User: The target is Competence protein J (ComJ), from Arcobacteraceae.

Target sequence: MPQTIDFKISNHEIKIKSVLFSQENIDWDDEGLEQGVSFGKGYAIFDPIAEGEFFAKINISLKNSYEKDKNALRAIVIPFEVINPENIYLSSMETIQKVDIDLEKAEYSLYFEVCEPEDIDEVYYNITFVKEKAEARYLIDDIFGAKKDDKLF

Starting minibinder: MPRFPDLANLSEEEMEELVDMFLEALRSDSDPGNIRDFVEEVYDENGSDEPPSVREKKELQRRIRRALKRR

Predicted structure:
């Protein structure tokens, strides 16, 4: 069952965590900022690319396989461990929204896309879970200098 | 005196000039061919006393992308 959230994005970040109330202050480091993602066991921080503080739709889904959005300006995949499937949260500063996708306690590939339609000055985001192993990498060449299949760390 | 005295606070006119420079580089088939490398060159050529932070470079990249989209 897909989920669409109208989400307030602030401070150049979209965080996803599989653990509520982690006392670890997960934040950007320089390497993460340069590559557009910081990730580890049960968490990720994504760069939304778009400037400022704004609302955007985030589409969250569980699929058997990944299919790239035609509007993707950036597309990446990372490994993401679902530690507590009942407590997955999307956040940006003060905004917190529960992820209501029916996931299992397992390792997933998490596909993140920044999407900009050609005709409209808007941005939206896709987060796709696929139950598979993934090596963290860029999925496309993009205008910001990412090269397809380059590794993320 | 640097061409852009405050890259973090570009005026609308300065921003337009910067985007024109990027588009000219692309049209001329010159390096750099992407926004990240272009911003690196802009800071290098501007010669500021302190190197820019990663956040500052990323912010300028975002502004350039937005300005390109609006053209």
């Amino acid at each position: 069952m897909p989920q669409t959230i109208d989400f307030k994005i602030s401070n150049h970040e979209i965080k996803i965590k599989s653990v509520l109330f982690s006392q670890e202050n997960i934040d950007w480091d320089d390497e993460g900022l340069e590559q557009g993602v910081s990730f580890g066991k049960g968490y990720a921080i994504f760069d939304p690319i778009a400037e400022g503080e704004f609302f955007a739709k985030i589409n969250i889904s569980l699929k058997n396989s990944y299919e790239k959005d035609k509007n993707a300006l950036r597309a990446i995949v990372i490994p993401f461990e679902v530690i507590n499937p009942e407590n997955i949260y999307l956040s940006s500063m003060e905004t917190i929204q529960k992820v209501d996708i029916d996931l299992e306690k397992a390792e997933y590939s998490l596909y993140f896309e920044v999407c900009e339609p050609e005709d409209i000055d808007e941005v939206y985001y896709n987060i796709t879970f696929v139950k598979e192993k993934a090596e963290a990498r860029y999925l496309i060449d993009d205008i910001f200098g990412a090269k397809k299949d380059d590794k993320l760390f | 005196m640097p061409r852009f005295p405050d890259l973090a606070n570009l005026s609308e006119e300065e921003m337009e000039e910067l985007v024109d420079m990027f588009l000219e580089a692309l049209r001329s088939d010159s390096d750099p061919g992407n926004i990240r490398d272009f911003v690196e060159e802009v800071y290098d050529e501007n010669g500021s006393d302190e190197p820019p932070s990663v956040r500052e470079k990323k912010e300028l990249q975002r502004r350039i992308r937005r300005a390109l989209k609006r053209r």

All structures and outcomes here come from a prediction model, and real binding may differ.

What does Arg36Asn do in the binder's second helix?

Advisor: This variant is predicted to bind much more weakly than the starting design, our template. Arg36 lies against the target's Gly145 and hydrogen bonds to its backbone. Asparagine may be too short to do the same, but the variant has no reliable placement on the target, so its contacts are unknown.

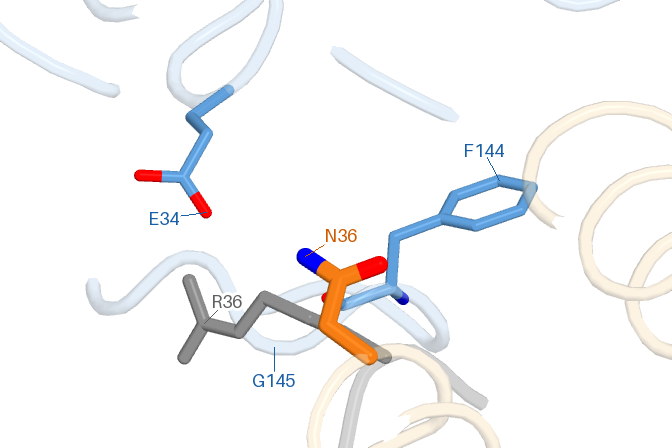
Arg36Asn laid onto the earlier pose near Glu34, Phe144 and Gly145, with the old side chain gray, the new one orange and target residues blue. Dashes in these pictures mark polar contacts in a single prediction; some don't hold up in repeat predictions, and the text doesn't count them.

User: What about Lys69Leu, in the third helix?

Advisor: Computed binding goes down sharply. Lys69 forms a salt bridge with the target's Glu116 and hydrogen bonds to the backbone of Pro117 and Ile120. Leucine's hydrocarbon side chain can do neither, which may be why no trustworthy pose emerges.

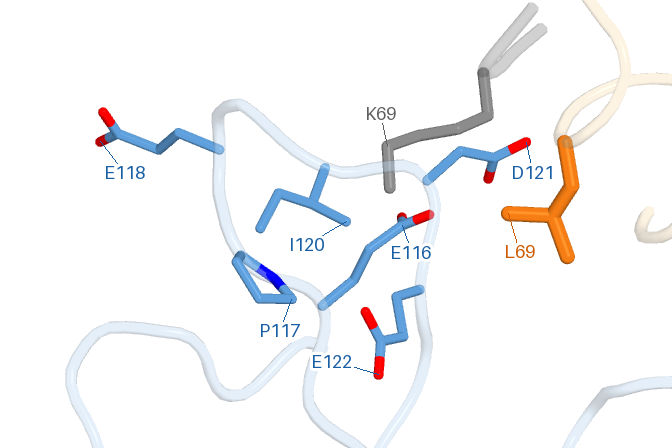
Lys69Leu beside the target's Glu116, Pro117, Glu118, Ile120, Asp121 and Glu122.

User: And Asn34Leu, in the loop before the second helix?

Advisor: It is predicted to be very damaging. Asn34 rests against the target's Phe144 and Gly145, whereas the variant cannot be placed with confidence. Leucine might seem a natural partner for phenylalanine, so the contacts leave this unexplained. Asparagine may help shape the start of the helix.

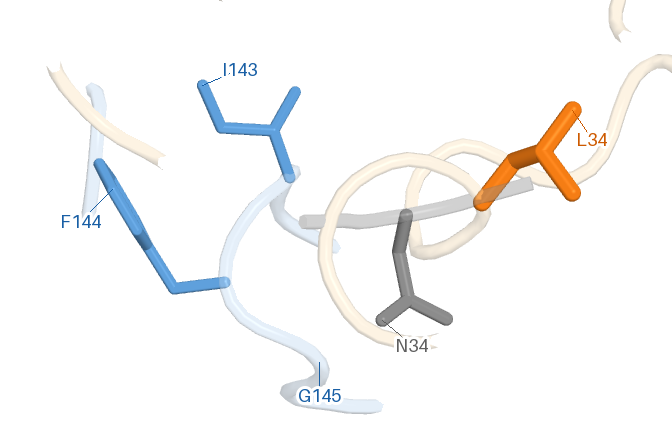
Asn34Leu with the target's Ile143, Phe144 and Gly145.

User: How does Glu59Asp fare in the third helix?

Advisor: The variant is predicted to bind more tightly and becomes the template. Glu59 touches and hydrogen bonds to the target's His12, but also sits near the negative Glu51. The shorter aspartate only grazes His12 and is no longer close to that like charge. Reduced repulsion may outweigh the lost hydrogen bond.

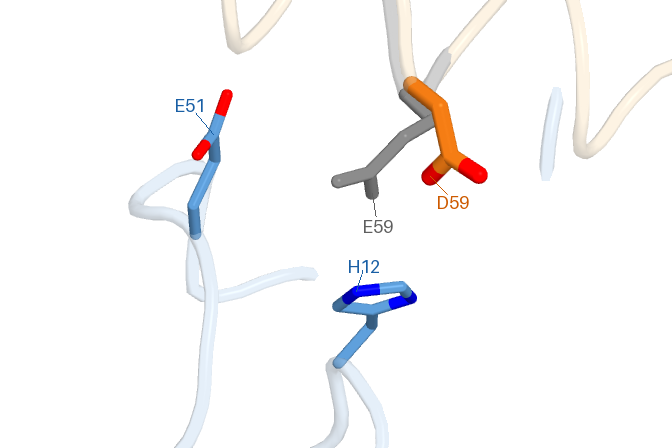
Glu59Asp with the target's His12 and Glu51.

User: What happens with Asp29Gly, in a binder loop?

Advisor: It is predicted to be tolerated, with essentially no change. Neither residue has a lasting contact with the target. Elsewhere, the binder's Arg62 gains a hydrogen bond to the target's His12, without apparent benefit. The template keeps Asp29.

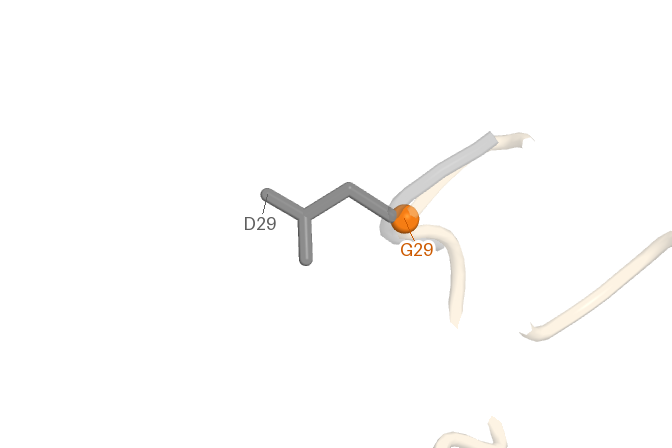
Asp29Gly, with no target residue near enough to draw.

User: Suppose Val54Thr and Lys69Gln are made together in the third helix?

Advisor: Computed binding falls steeply, and the pose becomes uncertain. In the template, Val54 sits against the target's Asp30, Leu33 and Glu34, while Lys69 pairs with Glu116 and bonds to the Ile120 backbone. Threonine puts a hydroxyl into a packing contact, and glutamine removes a positive charge. Either or both could be responsible.

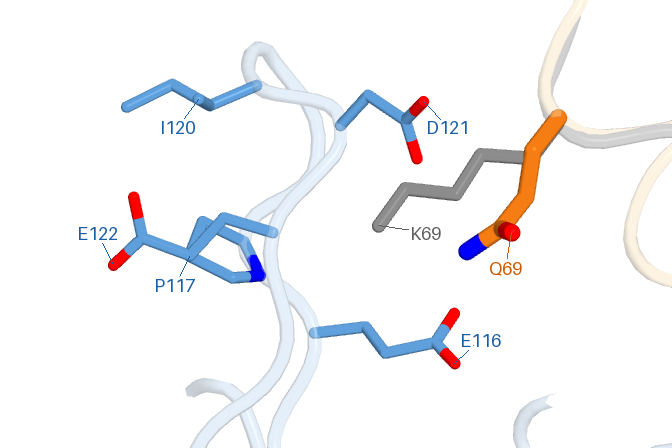
Lys69Gln laid onto the earlier pose, with the target's Glu116, Pro117, Ile120, Asp121 and Glu122.

User: What does Arg55Leu do in that helix?

Advisor: It is predicted to bind far more weakly. Arg55 only brushes the target's His12, Trp28 and Leu33. Leucine settles against His12 and Leu33, but the binder shifts: its Asn34 leaves the target's Phe144 and Gly145, and its Ile35 loses a backbone hydrogen bond with Ile143. New contacts, including the binder's Pro32 against Ile143 and Arg36 against Phe144, apparently fail to compensate.

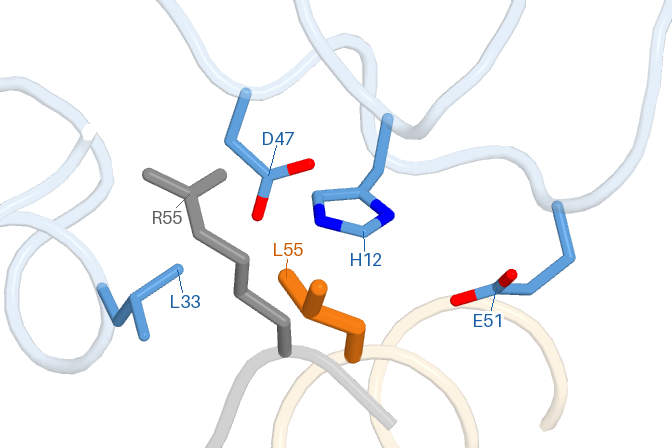
Arg55Leu, with the old binder laid onto the new pose, near the target's His12, Leu33, Asp47 and Glu51.

User: And Lys69Arg?

Advisor: This substitution is predicted to be advantageous and joins Asp59 in the template. Arginine keeps lysine's links to the target's Glu116 and Ile120 backbone. It also lies against Glu116, forms a salt bridge with Asp121, and bonds to the backbone of Pro117 and Glu122. Its broad, positive guanidinium group can serve several oxygens at once, which probably suits this acidic loop and fits the result with uncharged leucine.

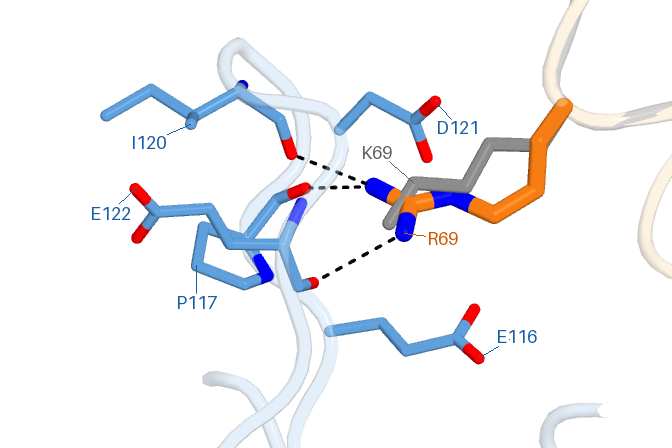
Lys69Arg with the target's Glu116, Pro117, Ile120, Asp121 and Glu122.

User: How does Arg55Leu behave on this template?

Advisor: Computed binding again goes down a long way. Here Arg55 rests on the target's Leu33, while leucine contacts His12 instead, and the binder's Arg65 loses touch with the target's Leu73. These modest changes do not fully explain the drop, but both trials suggest that a long, positive side chain suits position 55 better.

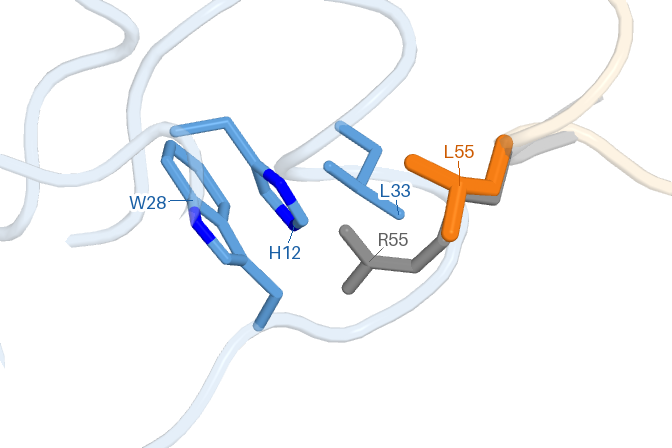
Arg55Leu with the target's His12, Trp28 and Leu33.

User: What about Lys58Tyr, one helical turn along?

Advisor: The substitution is predicted to be highly damaging, leaving no dependable pose. Lys58 lies against the target's Leu33, hydrogen bonds to its backbone and forms a salt bridge with Asp47, despite the positive Arg74 nearby. Tyrosine is bulky and uncharged, so it cannot keep the salt bridge and may fit poorly.

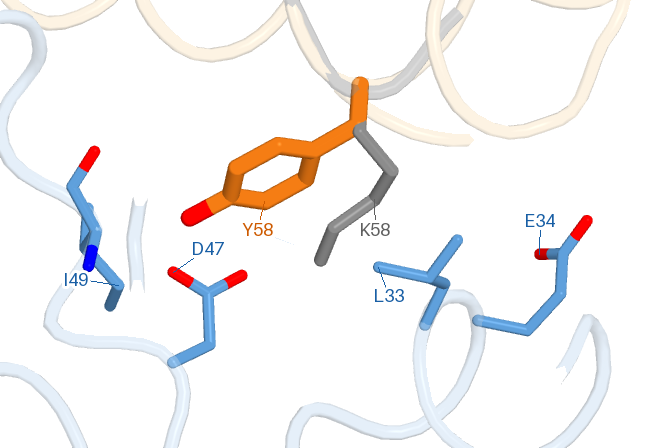
Lys58Tyr laid onto the earlier pose, with the target's Leu33, Glu34, Asp47 and Ile49.

User: What is the effect of Ile35Val in the second helix?

Advisor: Binding is predicted to be much weaker. Ile35 nestles against the target's Ile143 and Phe144, and its backbone hydrogen bonds to that of Ile143. Valine is a carbon smaller and may underfill this hydrophobic contact, though the variant's placement is too uncertain to tell.

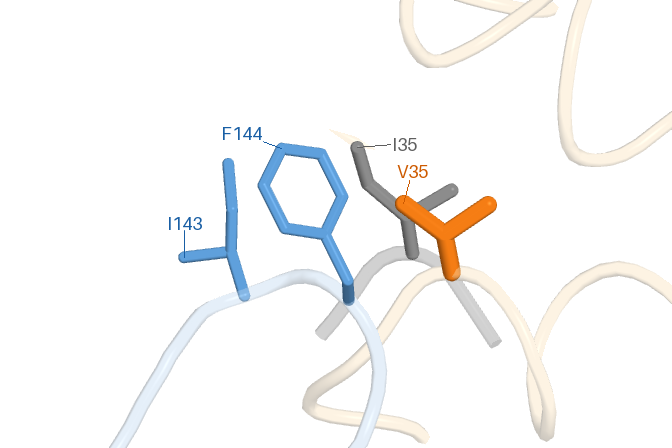
Ile35Val with the target's Ile143 and Phe144.

User: And Ile35Leu together with Arg62Val in the third helix?

Advisor: Computed binding goes up, and both substitutions enter the template. Leu35 keeps isoleucine's backbone bond and its packing against the target's Ile143 and Phe144, consistent with a need for more bulk than valine offers. Arg62 contacts the target's His12 and Glu51, pairs with Asp47 and bonds to the Ile49 backbone. Val62 trades these for nonpolar contact with Ile49 and Ala50.

Elsewhere, the binder's Arg55 gains a hydrogen bond to Asn11, and Asp59 gains one to His12 while coming near Glu51, so avoiding that charge is evidently not essential. The binder's Arg65 loses Leu73, Arg66 loses Glu51, and Arg69 loses its bond to Glu122. Neither substitution is tested alone, so the gain belongs to the pair.

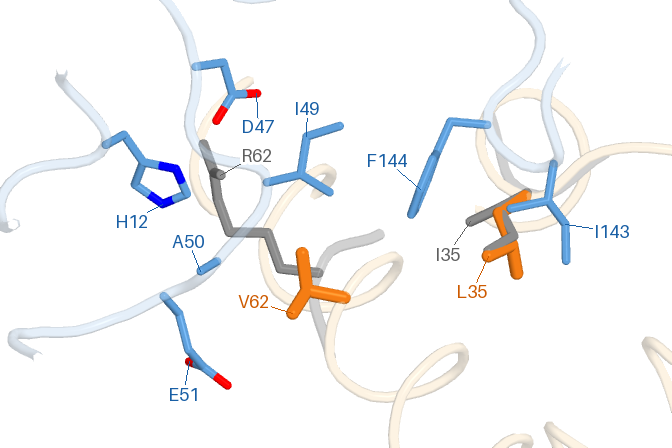
Arg62Val and Ile35Leu with the target's His12, Asp47, Ile49, Ala50, Glu51, Ile143 and Phe144.

User: What does Arg66Val do in the third helix?

Advisor: This variant is predicted to bind more weakly. In the current template, Arg66 forms a salt bridge with the target's Asp121, whereas valine makes no persistent contact. Other links also disappear: the binder's Arg55 to Asn11, Arg63 to Glu51, and Arg69 to the Pro117 backbone. Arg66 may therefore help steady the whole helix against the target.

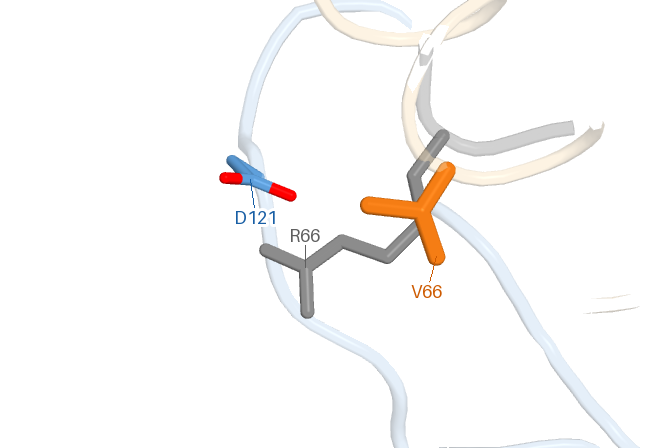
Arg66Val with the target's Asp121.

User: How about Arg63Ala with Leu68Ile, in the same helix?

Advisor: The pair is predicted to be tolerated, leaving binding about level. Arg63 lies against the target's Glu51 and forms a salt bridge with it, and Leu68 just skims Ile143. Neither replacement keeps a regular contact. That salt bridge seems dispensable, perhaps because water competes for it, although the substitutions could offset each other. The template is unchanged.

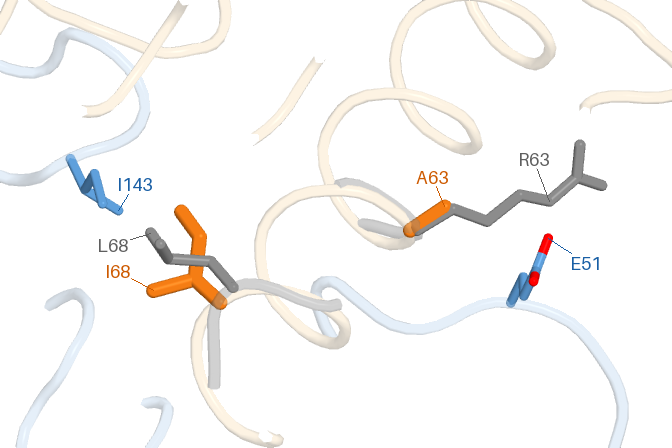
Arg63Ala and Leu68Ile with the target's Glu51 and Ile143.

User: And Ser53Thr, in the loop before the third helix?

Advisor: Computed binding stays about the same. Neither serine nor threonine engages the target consistently, and both offer a small side chain with a hydroxyl. Ser53 stays in the template.

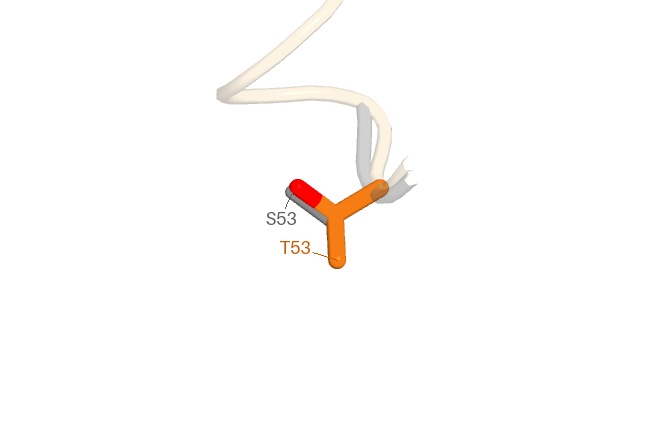
Ser53Thr, with no target residue within drawing range.

User: What happens with Gln61Pro, midway along the third helix?

Advisor: It is predicted to be severely damaging. Gln61 leans on the target's Phe144, and proline loses that contact. The binder also shifts, drawing its Val54 away from the target's Asp30 and Leu33. Proline lacks the backbone hydrogen that helical bonding needs, so distortion of the helix is a likely cause.

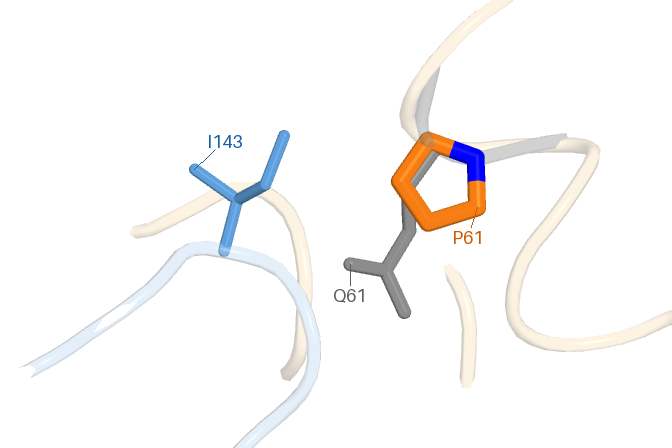
Gln61Pro, with the old binder laid onto the new pose, near the target's Ile143.

User: Which design is best overall?

Advisor: It is the template carrying Ile35Leu, Glu59Asp, Arg62Val and Lys69Arg. It is predicted to bind much more tightly than the starting design, with a confidently modelled interface.

Final sequence: MPRFPDLANLSEEEMEELVDMFLEALRSDSDPGNLRDFVEEVYDENGSDEPPSVREKKDLQVRIRRALRRR

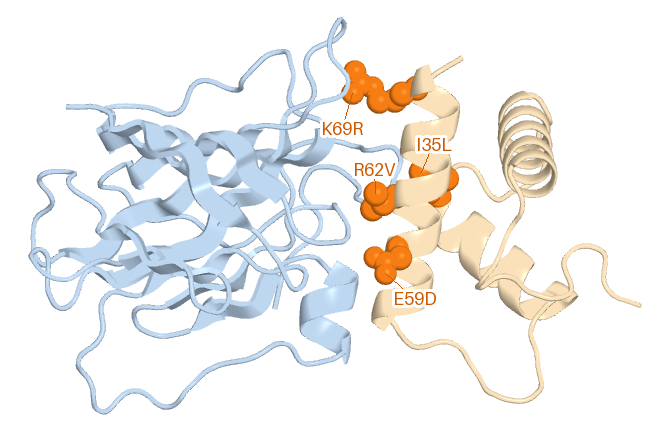
The final complex, with the target pale blue, the binder pale orange and the side chains that differ from the start as orange spheres.

User: What does this target want from a binder?

Advisor: The predictions favor snug packing on the target's Ile143 and Phe144, combined with a helix presenting positive charges to its acidic residues. The binder's Asn34 and Leu35 cover that hydrophobic patch, helped by Phe22, Gln61 and Arg65. Position 35 appears to need leucine or isoleucine. Arg36 is also worth keeping, although it is not among the final design's contacts.

Along the binder's third helix, they favor Val54 and Arg55 against the target's Leu33, Lys58 paired with Asp47, and the short Asp59 near His12. Valine at 62 suits Ile49 and Ala50, at least alongside Leu35. The binder's Arg65, Arg66 and Arg69 meet the target's Glu116 and Asp121, with arginine preferred over lysine at 69. Positions 29 and 53 look permissive, as do 63 and 68 when changed together.

The predictions argue against leucine at 34, a smaller side chain at 35 or 36, proline within the third helix, and replacing the positive residues at 55, 58, 66 or 69 with hydrophobic or aromatic ones.